Designing a minibinder for a Bremerella PEGA domain

The binder covers a face of beta strands, and the loops around it, on a PEGA domain protein from Bremerella. The middle of this surface is largely hydrophobic, while its rim mixes charged, polar and nonpolar side chains.

Target sequence: MKTHAFSSLLVLLCLLFSGCGGNGIPRAAVQGTVTLDGKPIESGVIMFIPETVAPVALKITGGHYDSESDVNDRRGAVIGHCSVQIFANRPTGRSYTDVMTGEKMEETKQFVPAKYNERTELTAEVEAGRQTIDFHLES

Starting binder, 81 residues: REEFIERLFRLLKRDEPDVDKDEFREVHEEIFREDPEFVESYLELLDNRRDREDFRSVFEVFYYMFRWYYRRFRRRRRRRR

Backbone model:
Amino acid sequence: MKTHAFSSLLVLLCLLFSGCGGNGIPRAAVQGTVTLDGKPIESGVIMFIPETVAPVALKITGGHYDSESDVNDRRGAVIGHCSVQIFANRPTGRSYTDVMTGEKMEETKQFVPAKYNERTELTAEVEAGRQTIDFHLES
Amino acid sequence: REEFIERLFRLLKRDEPDVDKDEFREVHEEIFREDPEFVESYLELLDNRRDREDFRSVFEVFYYMFRWYYRRFRRRRRRRR
Repeated sequence: MKTHAFSSLLVLLCLLFSGCGGNGIPRAAVQGTVTLDGKPIESGVIMFIPETVAPVALKITGGHYDSESDVNDRRGAVIGHCSVQIFANRPTGRSYTDVMTGEKMEETKQFVPAKYNERTELTAEVEAGRQTIDFHLES
Repeated sequence: REEFIERLFRLLKRDEPDVDKDEFREVHEEIFREDPEFVESYLELLDNRRDREDFRSVFEVFYYMFRWYYRRFRRRRRRRR
């Protein structure tokens, strides 16, 4: 049976129980601190990329990420060895008006070195349970 | 939702200039087949968002996930030669 849970609650429940089943890839809650040159990354994205399945992408806010509270994806990182990519943007100083909302928007550009994202050297070992994994990056 | 998708394509085109709309559609369909729960959760968040920061957060996370799938799609096309 090629089944995917139709409910976020059912998916969460499956993730809480050892990950047995058709789509029961073992996952664990992760959270941690992300800094660049000793300063928190105020806004960014961290990706945990396992070898054989799709990654999980989590929002970095105020130098912190937490899979259990992330509004985008609460599934957690796949247990095992994974590559990690970290992206962050900063304002360029230019602004534009968002046609969709009429709000003033700031233009941004990515500032994390490529060795931590496109050509990532970062890895993590994700273990069962809930854990803290910190990343202290240097430019 | 259509404006979100158009914005996503424009951003991907900036970072991956070789992408075209047929490839973009194929990747979108691939994500739906492989991770429908992610897509459903994502769409639900868009319908229930409360301010600009939630929208930007949702868009940013989805963009990097989508780009990962696109790069995988591109690698798979090279192997078909």

The binder's fourth helix lays V61, Y64, M65 and W68 across a target patch that includes V45, P55, A57 and F87. Its first helix reaches the target's D98 and M100. All structures here are predicted, and every statement about binding is computed from them rather than measured. Each trial mutates the best binder so far, called the parent, and mutations are carried forward only when they improve on it.

Trial 1 makes E34V, at a helix 2 position with no steady target contact, and V58H, where the valine grazes target N72. Carrying both, the binder is predicted to be unchanged in binding. The pose shifts, and H58 rests against target V71 and hydrogen bonds to N72. Binder S57 loses its own bond to that asparagine, so the changes may cancel.

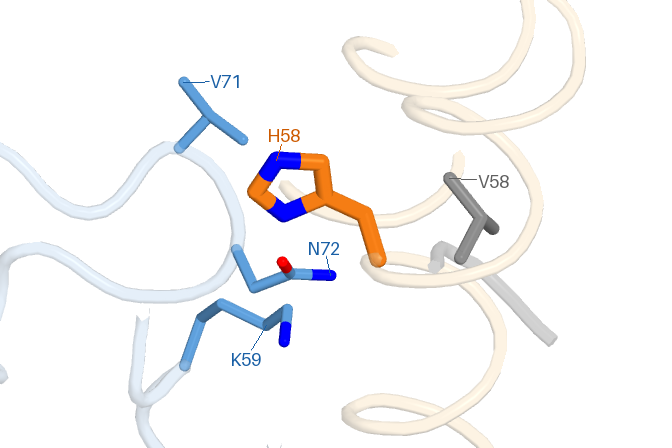
V58H beside target K59, V71 and N72, with the old side chain gray, the new one orange and target residues blue. Each close-up shows one of several predicted models, with close polar atoms joined by dashes; only those that persist from model to model count as bonds in the text.

Trial 2 pairs E3W, replacing a glutamate that lies against target M100, with E34N, outside the interface. Relative to the parent, these do not alter the modelled association. Neither new residue finds a lasting partner, which suggests that the glutamate's contact contributes little.

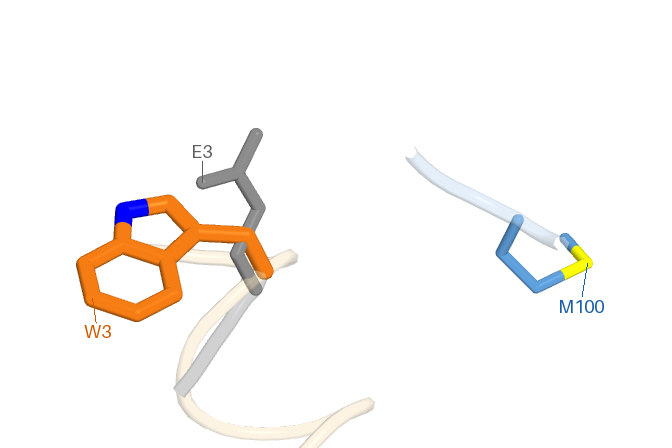
E3W with target M100.

Trial 3 combines R7M, R52E and V58I. The arginines form salt bridges with target D98 and E103, respectively, and the valine skims target N72. In silico, the variant's affinity is on par with the parent's. Both bridges and the binder's S57 hydrogen bond disappear, I58 still only brushes the target, and E52 sits near the like charge of target E103. Exposed salt bridges compete with water, which may explain their small value here.

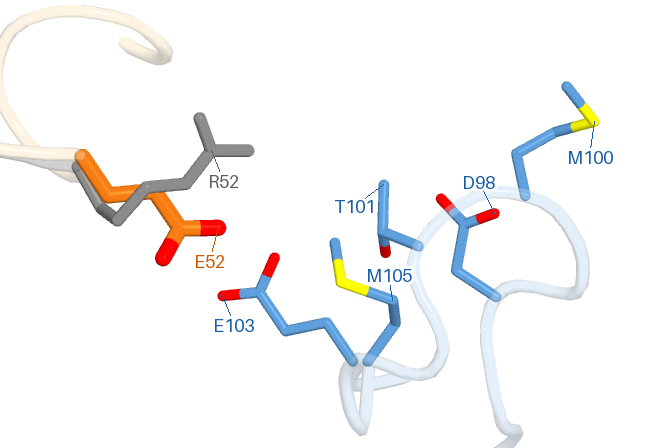
R52E near target M100, E103 and M105.

Trial 4 makes R52D and F55L, whose original residues touch target E103 and M100, respectively. With these mutations, the binder is expected to bind as the parent does. Neither shorter side chain keeps a steady contact, so both interactions appear dispensable.

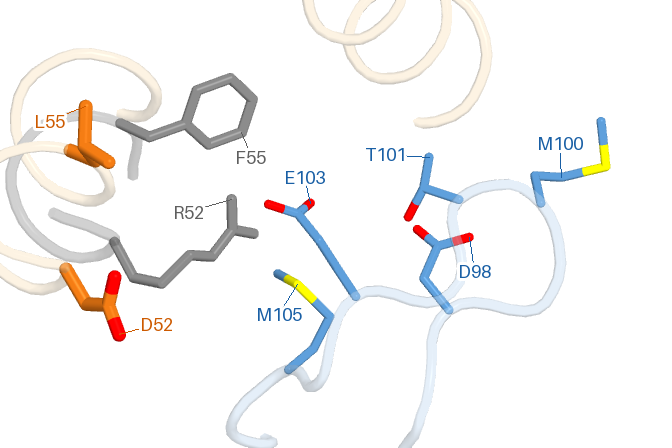
R52D and F55L with target D98, M100 and E103.

Trial 5 tries R52G, at the same bridging arginine, and W68Y, where the tryptophan covers target I49, A54 and P55. The pair leaves the predicted association unaltered. G52 makes no lasting contact, but Y68 lies against target M47, I49 and P55, while binder D35 and Y69 gain packing. A smaller aromatic ring seems adequate in this setting.

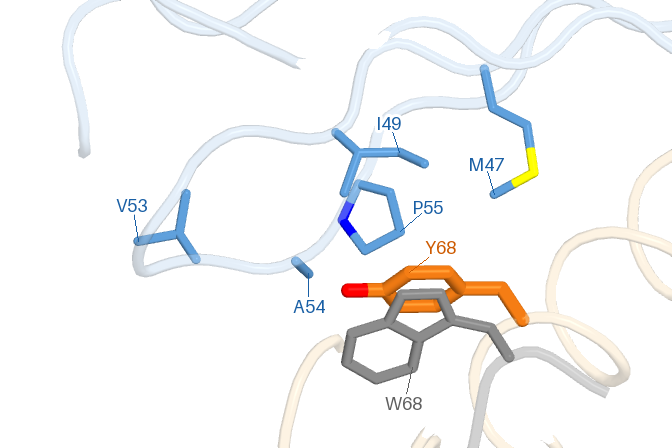
W68Y among target M47, I49, A54 and P55.

Trial 6 introduces L45F, E60S and R67W. The leucine touches target V71 and N72; the glutamate meets target V45, K59 and N89; the arginine pairs with target E118. Computed affinity stays level with the parent's. F45 disengages and S60 hardly reaches the surface, while W67 settles against target F87 and E118. The new packing may offset the lost polar bonds.

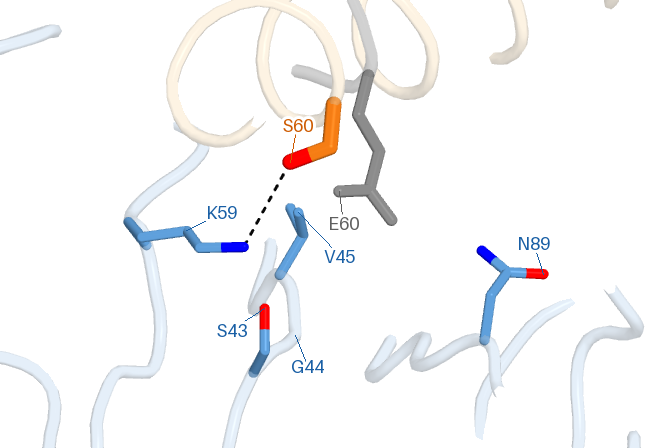
E60S facing target V45, K59 and N89.

Trial 7 joins F55L and R67Y, changing the residues that meet target M100 and E118. Carrying them, the binder is unchanged in modelled binding. L55 loses contact, Y67 leans on target F87, and binder R14 gains a hydrogen bond to target T108, although binder E16 nears the like charge of target E118. Aromatic packing may again be standing in for the salt bridge.

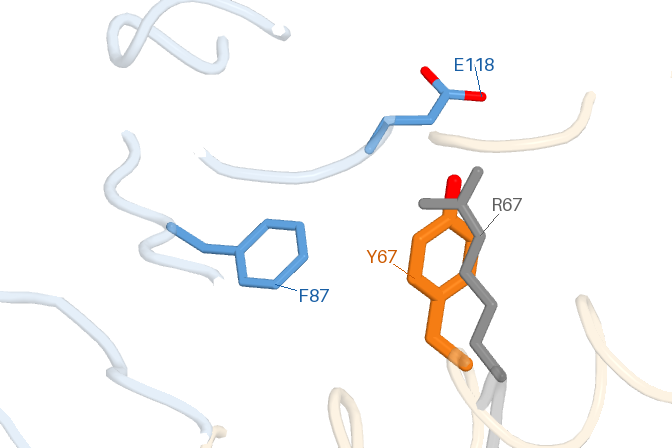
R67Y with target F87 and E118.

Trial 8 makes E3M and Y69E, at residues resting on target M100 and A54, respectively. Relative to the parent, they make no real difference to the computed association. M3 just reaches target T101, and E69 has no regular partner. Elsewhere, binder R67 gains packing and S57 loses its hydrogen bond. The tyrosine appears unnecessary.

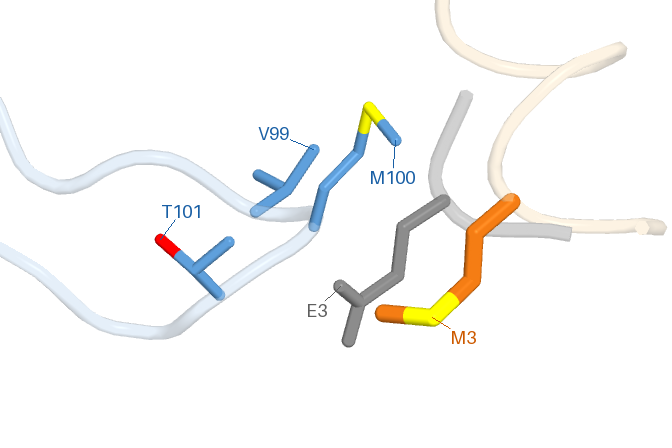
E3M near target V99, M100 and T101, with the old binder laid onto the new pose.

Trial 9 combines L43E, at a helix 3 position with no steady target contact, and S57G, where the serine hydrogen bonds to target N72. In silico, affinity improves over the parent, and both mutations are kept. E43 stays off the target and G57 only grazes target K59, so the contacts do not explain the gain. Removing a side chain might help helix 4 settle, but neither mutation is tested alone.

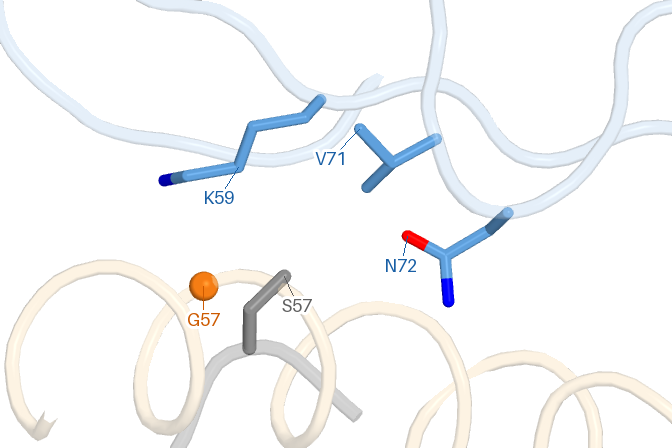
S57G beside target K59, V71 and N72.

Trial 10 makes E3K, V61L and R71H. The glutamate touches target M100, the valine sits among target V45, A57, K59 and N72, and the arginine bridges to target E118. The resulting binder is predicted to match its new parent in binding. In a shifted pose, L61 trades target N72 for L58, K3 keeps only a faint contact, and H71 loses the bridge. Position 61 apparently has room for a larger aliphatic group.

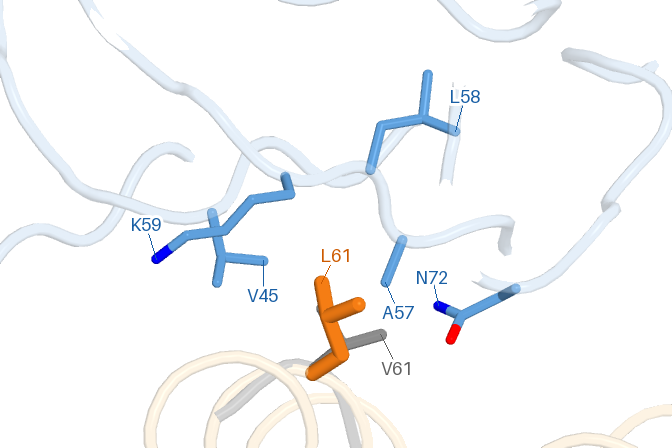
V61L among target V45, A57, L58, K59 and N72.

Trial 11 introduces E60P, Y64F and R67Y. The glutamate bonds to target K59 and N89, the tyrosine covers target V45 and F87, and the arginine meets target F87 and E118. Relative to the parent, the mutations greatly weaken the predicted association. F64 and Y67 still engage the target, but P60 loses both polar bonds, the pose moves, and binder W68 leaves target A54. Proline is a likely culprit because it lacks the backbone hydrogen that holds a helix together, though the other mutations may contribute.

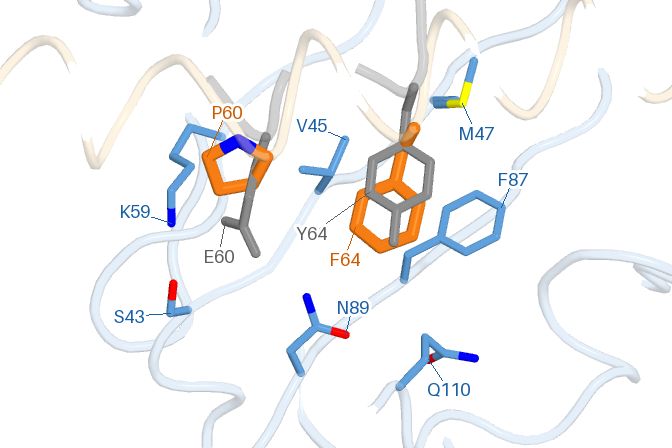
Y64F and E60P with target V45, K59, F87, N89 and Q110.

Trial 12 pairs Y64E with W68Y, replacing the rings over target V45 and F87 and over target A54 and P55. The variant's computed affinity is comparable to the parent's. The pose shifts, E64 retains the tyrosine's partners, and Y68 meets target M47, I49 and P55. Glutamate's methylene groups may supply enough packing, perhaps helped by new contacts from binder D35 and Y69.

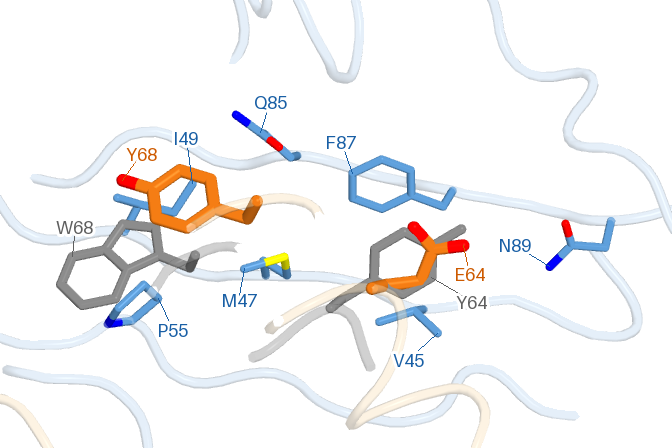
W68Y and Y64E with target V45, M47, I49, P55 and F87.

Trial 13 makes Y64F, Y69W and R71S. The first tyrosine lies on target V45 and F87, the second brushes target A54, and the arginine pairs with target E118. Carrying these, the binder is impaired in predicted binding. F64 keeps its partners and W69 presses on target A54, but S71 loses the bridge, and binder M65 and W68 shed packing as the pose shifts. Since the bridge is lost harmlessly in trial 10, disturbed seating of the helix is the more plausible cause.

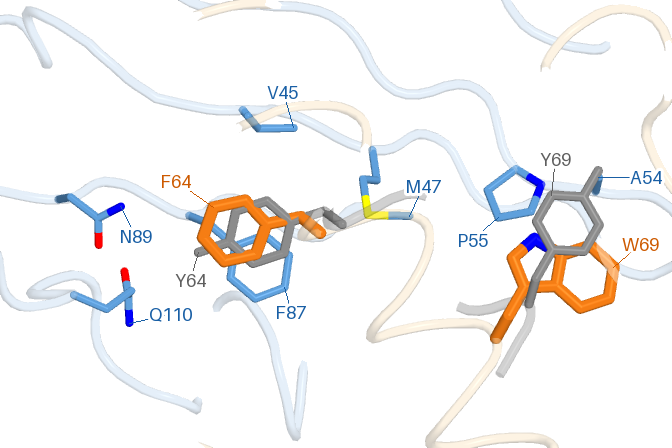
Y64F and Y69W near target V45, A54, P55 and F87.

Trial 14 combines F62L, at a residue with no steady contact, and R67L, where the arginine engages target F87 and E118. Compared with the parent, the modelled association is unaltered. L62 lightly touches target N72, and L67 does the same to target F87. The charge at position 67 seems expendable in this parent.

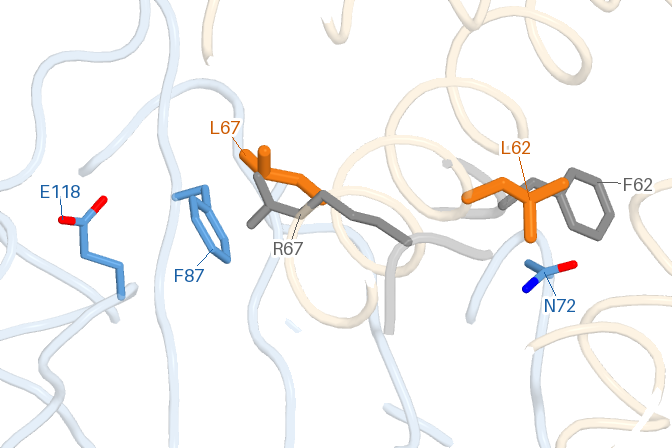
R67L and F62L with target N72, F87 and E118.

Trial 15 tries V58E, where the valine now rests on target N72, together with F62L at the noncontacting phenylalanine. In silico, affinity is on par with the parent's. E58 reaches both target V71 and N72, binder S41 also meets that asparagine, and L62 stays clear. Added contacts evidently need not add predicted affinity.

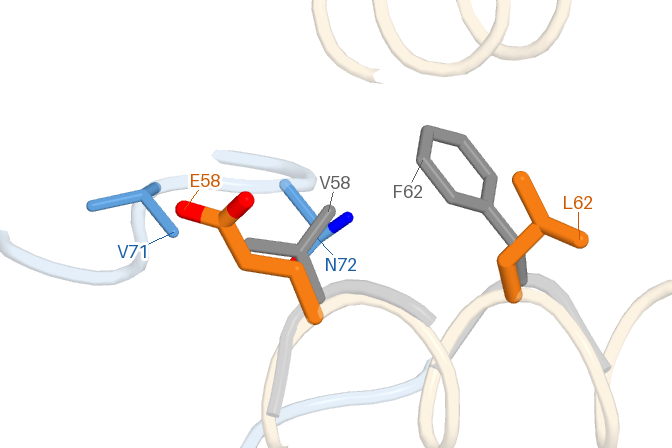
V58E and F62L beside target V71 and N72.

Trial 16 again makes V58E next to target N72, this time with V39I at a helix 3 position off the interface. With this pair, the binder is improved in predicted binding and becomes the parent. E58 lies against target V71, I39 has no steady target contact, and binder E60 loses its salt bridge to target K59. These contacts offer no clear explanation. Comparison with trial 15 suggests that the accompanying mutation matters, perhaps through packing within the binder.

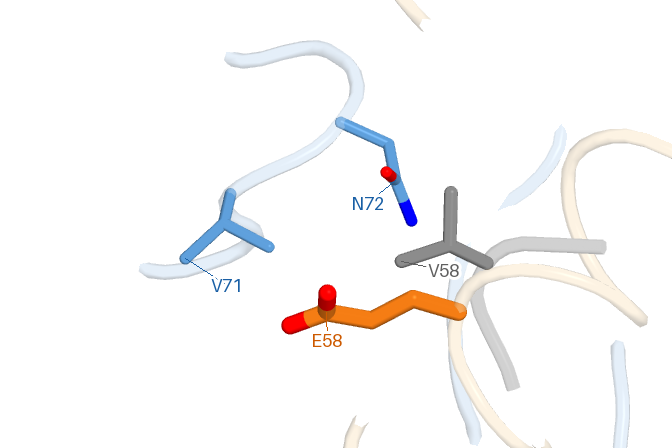
V58E with target V71 and N72.

Trial 17 makes E3K, at a glutamate now free of the target, and R67H, where the arginine still engages target F87 and E118. Relative to the parent, they weaken the computed association. Neither new residue holds a contact, although binder E60 regains its bridge and W68 reaches target M47. The tolerated replacements at position 67 all keep some touch with target F87, so losing both partners may be the cost, though the parent also differs.

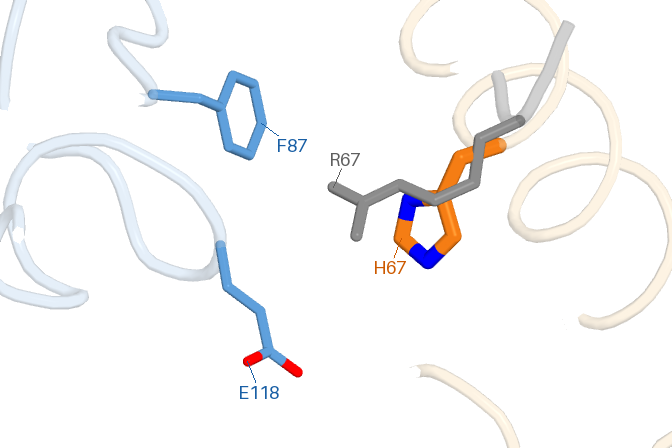
R67H beside target F87 and E118.

Trial 18 introduces E3P, R25F and E60M. Binder E3 and R25 have no steady target contact, and E60 now only skims target V45 and N89. In silico, affinity improves over the parent, and all three are carried forward. P3 nestles against target M100 and T101, F25 stays off the target, and M60 remains marginal. Binder R7 now meets target M105, while binder D54 and E58 engage target K59. Proline is easily accommodated in a helix's first turn and may help seat helix 1, but the credit cannot be divided.

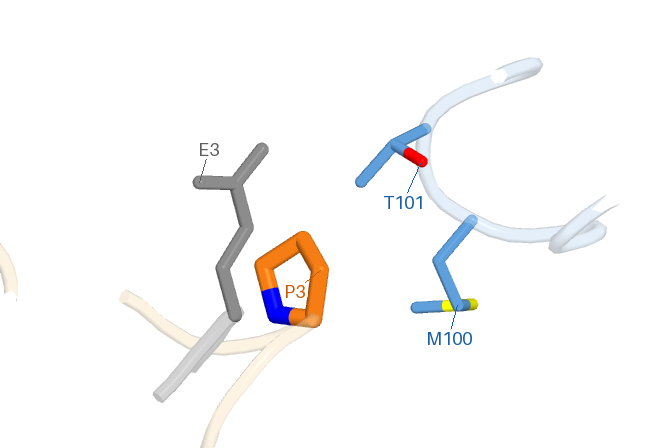
E3P with target M100 and T101.

Trial 19 combines H28L and F32L, at helix 2 residues off the interface, with W68Y, where the tryptophan covers target M47, A54 and P55. Carrying them, the binder is expected to bind less well than the parent. The pose shifts, Y68 misses target A54, and binder R67 leaves target F87, although binder S41 gains a hydrogen bond. Because W68Y is tolerated twice earlier, the helix 2 changes or a greater reliance on tryptophan in this parent may be responsible.

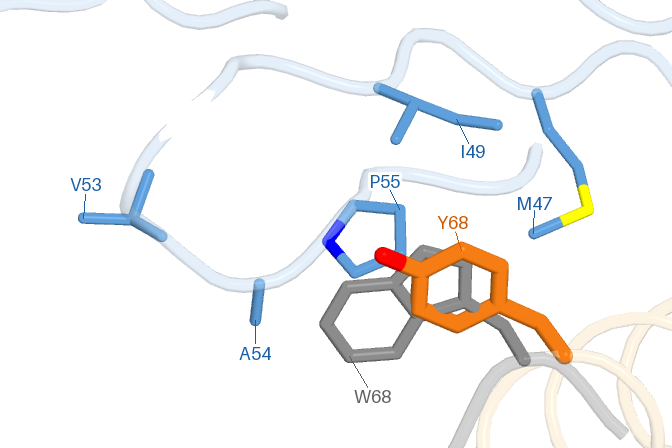
W68Y near target M47, I49, A54 and P55.

The best design is therefore that of trial 18, which carries E3P, R25F, V39I, L43E, S57G, V58E and E60M. Its predicted binding is far better than the starting design's, and its interface is modelled with confidence.

Final sequence: REPFIERLFRLLKRDEPDVDKDEFFEVHEEIFREDPEFIESYEELLDNRRDREDFRGEFMVFYYMFRWYYRRFRRRRRRRR

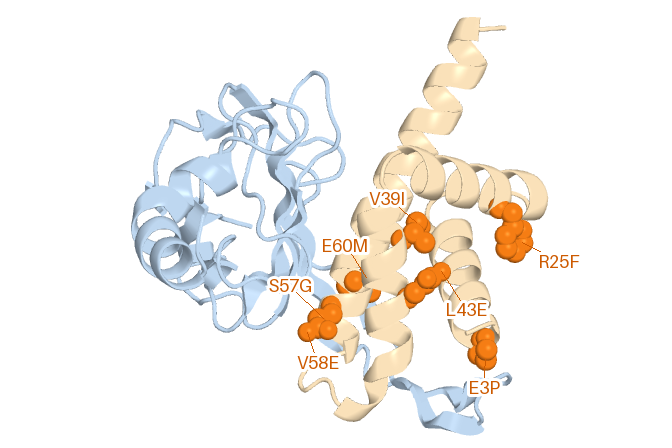
The whole final complex, with the target pale blue, the binder pale orange and side chains that differ from the start as orange spheres.

For this target, the predictions favor an intact helix with a nonpolar face laid across the strands. An aliphatic side chain at binder position 61 fits by target V45 and A57, the unvaried binder M65 covers target P55 and A57, and an aromatic at 68, most safely tryptophan, covers target M47 and P55. Binder position 64 lies on target V45 and F87. Tyrosine serves there and glutamate is tolerated once, whereas phenylalanine appears only in poorer variants, always with other mutations.

At the rim, the favored design places acidic residues at binder positions 54 and 58 beside target K59, arginines at 67 and 71 beside target E118, and proline at 3 against target M100. Individual salt bridges often appear dispensable, but position 67 does best with a side chain that reaches target F87. Glycine at 57 belongs to one of the gains, and every gain includes a mutation outside the interface, so the supporting helices deserve attention too. The predictions argue against proline within helix 4, and against combinations that strip packing from binder positions 65, 67 and 68 without replacing it.